The target is the Gnk2-homologous domain of cysteine-rich repeat secretory protein 8 from Arabidopsis thaliana. Its binding site spans a largely hydrophobic strand surface, loops rich in charged residues and a stretch of helix.

Target sequence: MATFCDDRLSDNFTQTSSYKANRETLLSSLRDRSSLGTYSNATIGLSPDTVYGMFLCRGDLTKTSCSDCVKTATLEITKNNNCTSRKTALIFYEECMVRYSNVSF

The binder is a nanobody (VHH) that starts as: QVQLVESGGGLVQPGGSLRLSCAASGFTISNYLMIWVRQAPGKGPEWIAYIQDDYILYRDDSTKGRFTISRDNAKNTLYLQMTSLKPEDTALYYCARLSSYRSESGYRGPGTQVTVSS

Residues are numbered sequentially along each chain, not by an antibody scheme. The target's strands contribute F4, M54, L56, L90, F92 and M97, its loops include M1, A2, R58, G59, Y93, E94 and E95, and its helix supplies D68, C69 and T72. Every structure here, and every gain, loss or lack of change, comes from computation rather than measurement.

## I35L

What happens when the binder's I35, in CDR1, becomes leucine? Predicted binding is essentially unchanged, and I35L is not kept. Isoleucine rests against the target's F92, while leucine reaches F4 as well, an extra contact that brings no evident benefit.

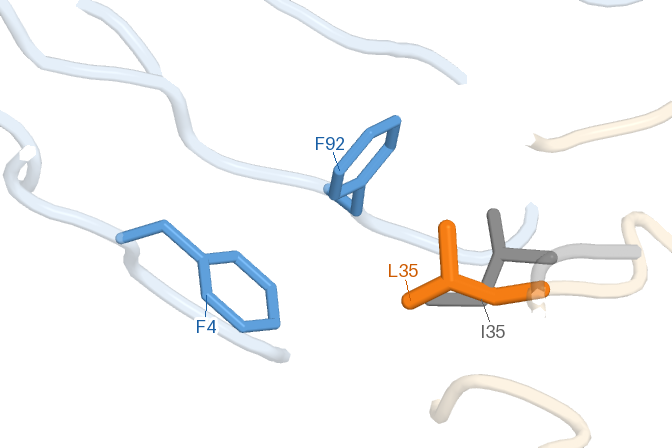
I35L beside target F4 and F92, with the old side chain in gray, the new one in orange and target residues in blue. These views use one predicted model apiece and draw its polar contacts as dashes; only those that persist from model to model count as bonds in the text.

## Y101N

Can asparagine stand in for the tyrosine at position 101 in CDR3? Predicted affinity is lower with Y101N. The tyrosine lies against the target's D68, C69, T72, Y93 and E95, and its backbone hydrogen-bonds to E95. With asparagine the binder cannot be placed reliably, perhaps because a small amide cannot span helix and loop.

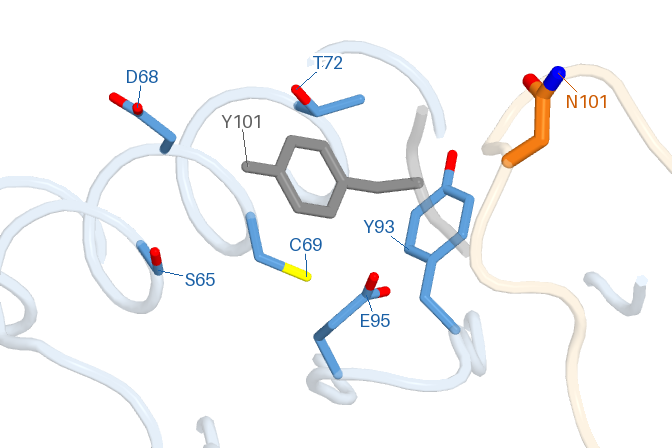
Y101N laid onto the earlier pose, near target D68, T72 and Y93.

## Y101S

Is a hydroxyl without the ring, as in Y101S, enough? This design is a poorer predicted binder than the start. Its position on the target is uncertain, but serine is probably too short to reproduce the tyrosine's broad contact.

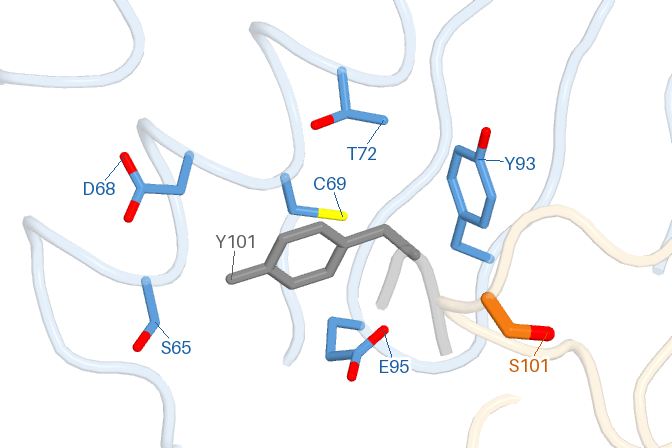
Y101S superimposed on the earlier pose, with target C69, T72 and E95.

## Q52L

How does Q52L, a polar-to-hydrophobic mutation in CDR2, fare? Predicted affinity stays about level, so glutamine remains. It touches the target's R58, whereas leucine touches both R58 and L56, and the binder's I35 gains contact with target F4. The amide therefore seems dispensable here.

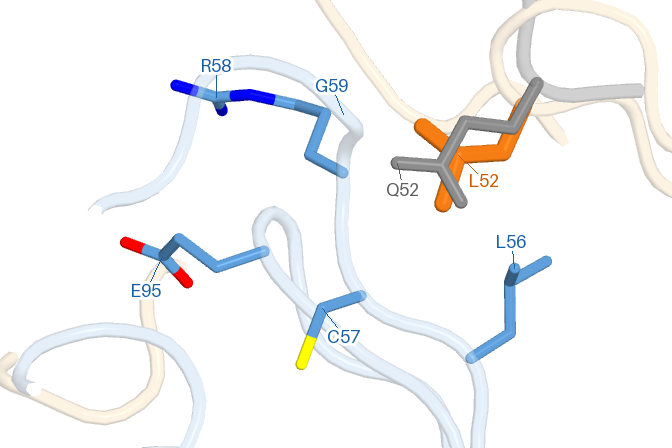
Q52L among target L56, R58 and G59.

## Q52E

What about a negative charge at the same position, Q52E? The predicted effect is negative. Glutamine's contact with target R58 might suggest that glutamate would form a salt bridge, but no dependable arrangement of the complex emerges. The target's nearby E95, or the cost of stripping water from a charge, may outweigh the attraction.

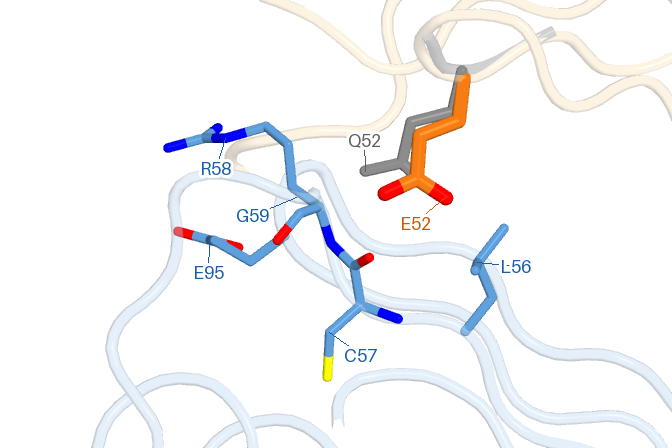
Q52E laid onto the earlier pose, near target R58 and E95.

## L98P

What does a proline do in CDR3, in the mutation L98P? Predicted affinity is much higher, and this becomes the best design so far. Proline sits against the target's F92 and Y93 just as leucine does, and the binder's I35 now reaches target F4. That added contact also appears with Q52L, without benefit, so contacts alone do not explain the gain. Proline restricts the backbone and may hold CDR3 in a shape that suits the site.

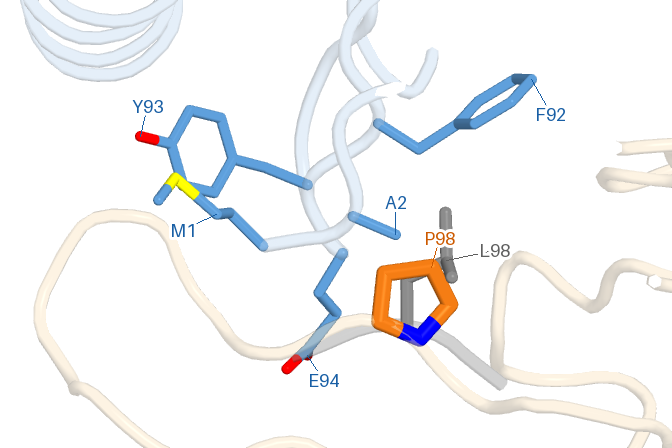
L98P beside target F92, Y93 and E94.

## Y101A

With P98 in place, can the binder accommodate Y101A? Predicted binding is greatly reduced. No trustworthy placement is found, and alanine's methyl group presumably leaves most of the tyrosine's space between the target's helix and Y93 empty.

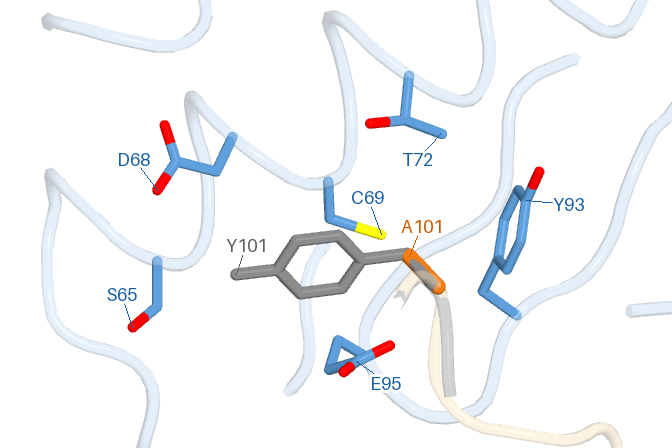
Y101A with target D68, C69, T72 and Y93.

## Y55F

Does removing a hydroxyl from CDR2, through Y55F, matter? The predicted effect is neutral, and tyrosine stays. In the best design so far it contacts the target's L56, while phenylalanine contacts M54 too. Both neighbors are hydrophobic, and the hydroxyl appears to contribute little.

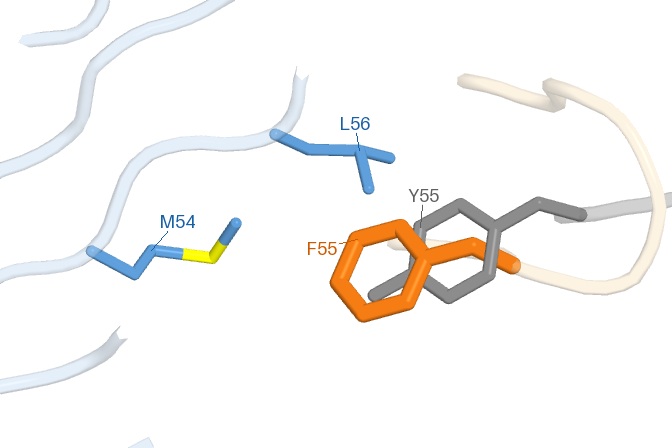
Y55F next to target M54 and L56.

## S100A

And if the hydroxyl comes off a CDR3 serine, in S100A? Predicted affinity is lower. Serine hydrogen-bonds to the target's E95, whereas alanine only grazes Y93, E94 and E95. Losing that bond is the likely cost: a hydroxyl's value depends on having a partner.

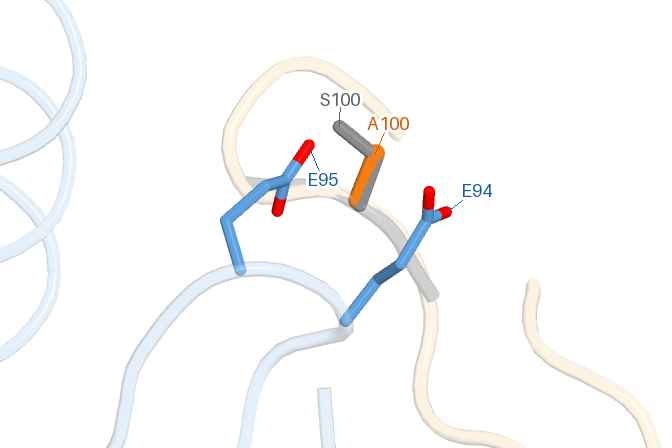
S100A beside target E94 and E95.

## Y101T

Can threonine, with both a methyl and a hydroxyl, replace the binder's Y101? Y101T is a far poorer predicted binder than the best design so far. The modelled complex is too uncertain to read contacts from, though this short, branched side chain is unlikely to cover what the ring does.

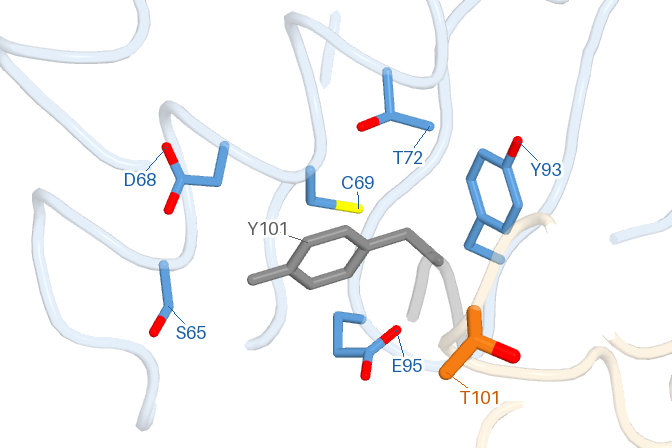
Y101T overlaid on the earlier pose, near target T72, Y93 and E95.

## S105L

What comes of S105L, a larger, hydrophobic side chain further along CDR3? Predicted binding is about the same, and the mutation is set aside. Neither residue makes a lasting contact with the target, so the added hydrophobic surface probably has nothing there to bury.

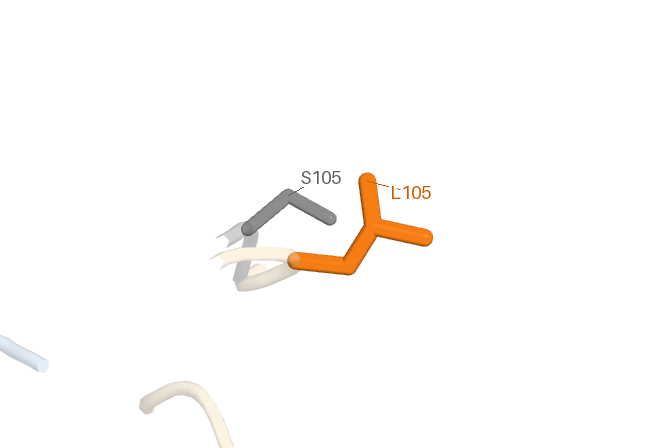
S105L, with no target residue close enough to be drawn.

## S100K

How does a positive charge in CDR3, from S100K, work out? Predicted binding is reduced. Lysine lies along the target's E94 and E95, but serine's hydrogen bond is gone and no salt bridge replaces it. Elsewhere, the binder's E46 gains a salt bridge to target R8, while like charges approach each other: binder E46 and target D6, binder R38 and target R8. As with alanine, the missing hydrogen bond is a plausible cause.

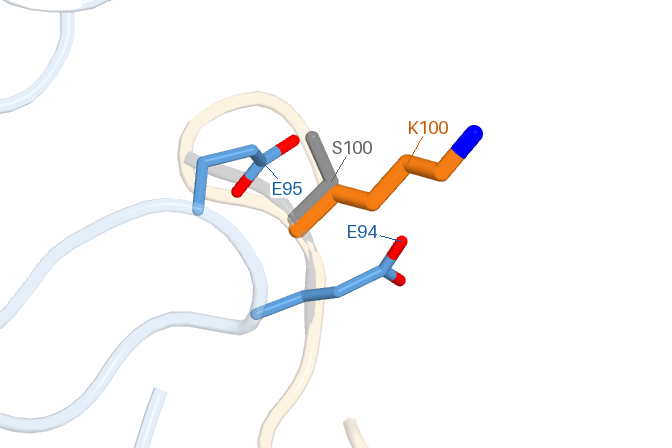
S100K alongside target E94 and E95.

## Y101D

Does an acidic side chain suit the binder at position 101? The predicted effect of Y101D is strongly negative, and the binder finds no well-defined position. Aspartate lacks the tyrosine's large ring, and its charge may also be repelled by the target's D68 and E95.

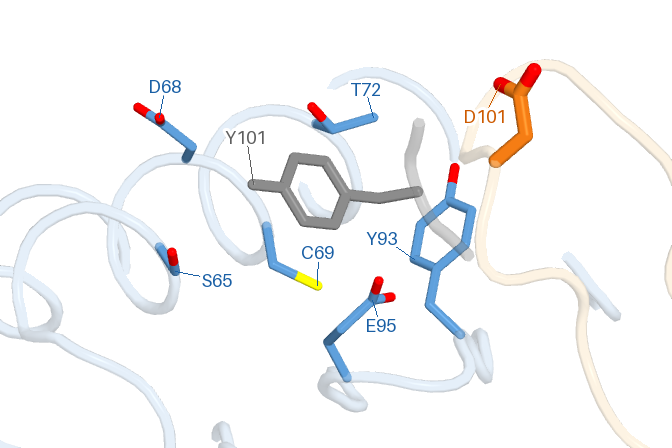
Y101D laid onto the earlier pose, with target D68, Y93 and E95.

## I35H

What if CDR1 takes a polar ring, through I35H? Predicted affinity hardly moves, and isoleucine is retained. Both side chains meet the target's F4 and F92. Together with the leucine result, this suggests that several medium-sized residues can cover these aromatic rings.

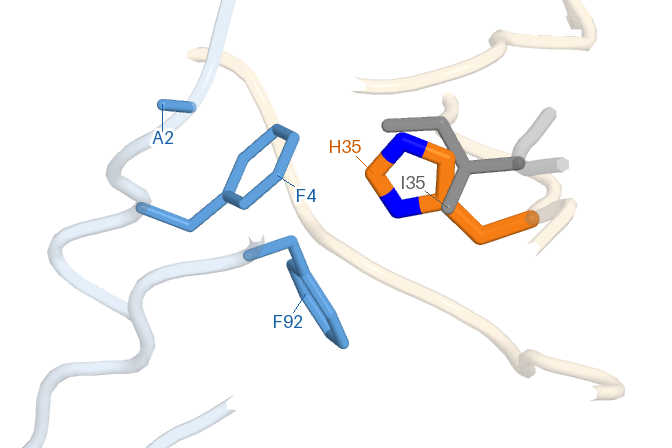
I35H near target A2, F4 and F92.

## Y101H

Can that same ring substitute for tyrosine in CDR3, as Y101H? Predicted affinity is much lower. Histidine keeps contact with the target's T72 and Y93, retains the backbone hydrogen bond to E95 and adds a side-chain bond to it. However, it loses D68 and C69, and the binder shifts on the target. Tyrosine's fuller reach across the helix seems to matter more than an extra hydrogen bond.

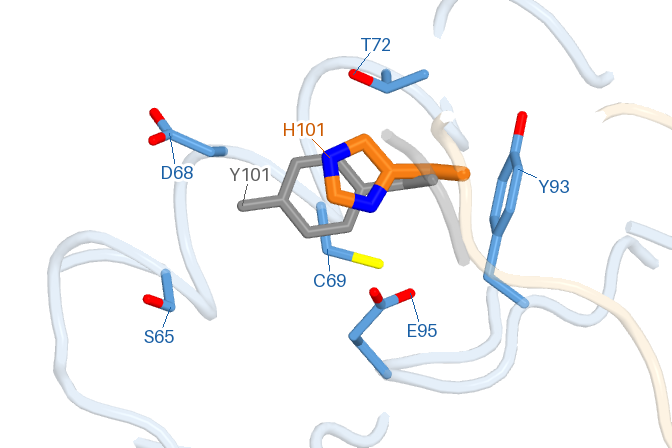
Y101H among target D68, C69, T72, Y93 and E95.

## S99P

What follows when S99P puts another proline beside the binder's P98? Predicted binding is improved, making this the best design so far. Serine's hydrogen bond to the backbone of target M1 gives way to proline's contact with A2, while the backbone-to-backbone bond with target E94 survives. The new nonpolar contact, a stiffer CDR3, or both may more than repay the lost bond.

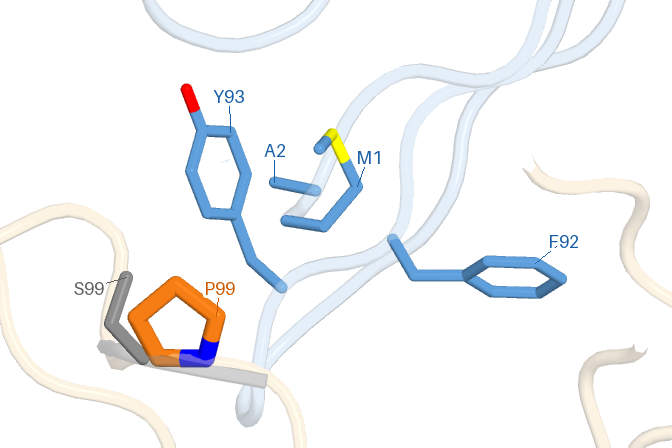
S99P beside target M1, A2, F92 and Y93.

## Y55D

How does the two-proline design respond to Y55D in CDR2? Predicted binding is roughly unchanged, so tyrosine is kept. Aspartate still touches the target's L56. The binder's Q52 gains a hydrogen bond to the backbone of target E94, while its D60 loses a salt bridge with target R8. These changes may offset each other, and the ring does not appear essential.

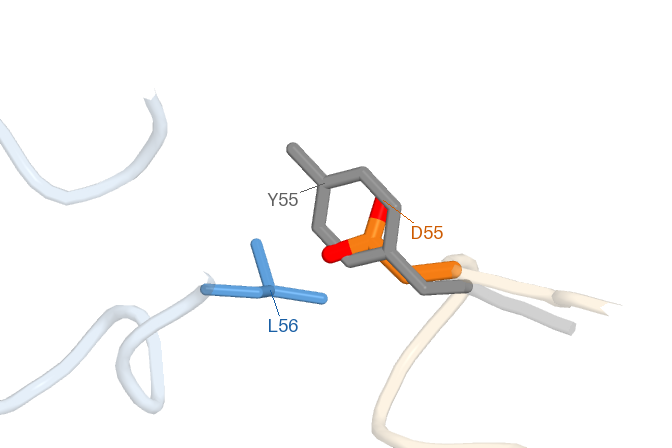
Y55D next to target L56.

## L33A

What does trimming a CDR1 leucine, with L33A, do? The result is a better predicted binder, and the mutation is kept. Leucine leans on the target's F92, whereas alanine only brushes Y93 and E94. Contacts between binder P45 and target F4, and binder Y50 and target L56, also disappear. These losses do not explain the gain, though a smaller residue might let the neighboring loops settle more comfortably.

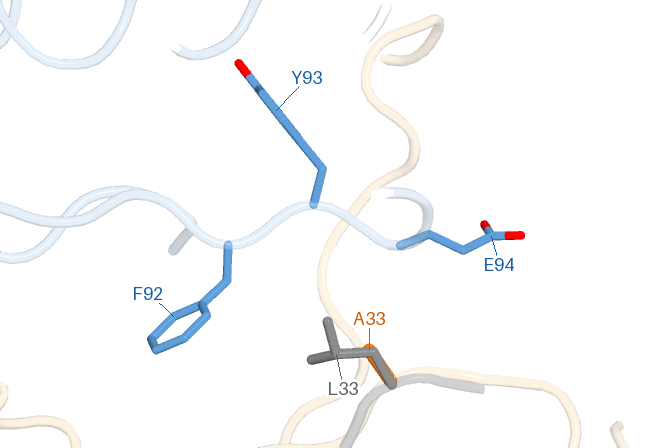
L33A near target F92, Y93 and E94.

## What the predictions favor

The best design overall carries L33A, L98P and S99P. Its predicted affinity is far higher than that of the start, and its interface is modelled with confidence.

Final sequence: QVQLVESGGGLVQPGGSLRLSCAASGFTISNYAMIWVRQAPGKGPEWIAYIQDDYILYRDDSTKGRFTISRDNAKNTLYLQMTSLKPEDTALYYCARPPSYRSESGYRGPGTQVTVSS

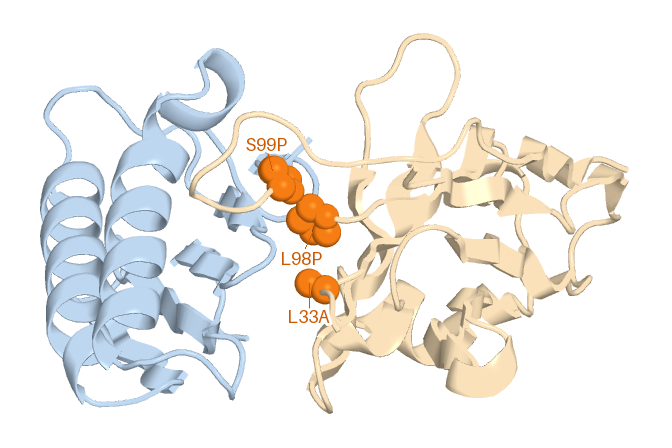
The whole final complex, with the target in pale blue, the binder in pale orange and the side chains that differ from the start as orange spheres.

The predictions favor a CDR3 with prolines at 98 and 99, a small hydrogen-bonding serine at 100 for the target's E95, and tyrosine at 101 spanning the target's helix and Y93. Around this core, the binder's I35, V37, W47, Y50 and L57 cover the hydrophobic surface formed by target F4, L90, F92 and M97. Alanine is preferred to leucine at binder position 33, while 35, 55 and 105 tolerate the replacements tried.

The mutations to avoid in the binder are glutamate at 52, those that give up the hydrogen bond at 100 and, above all, smaller side chains in place of Y101.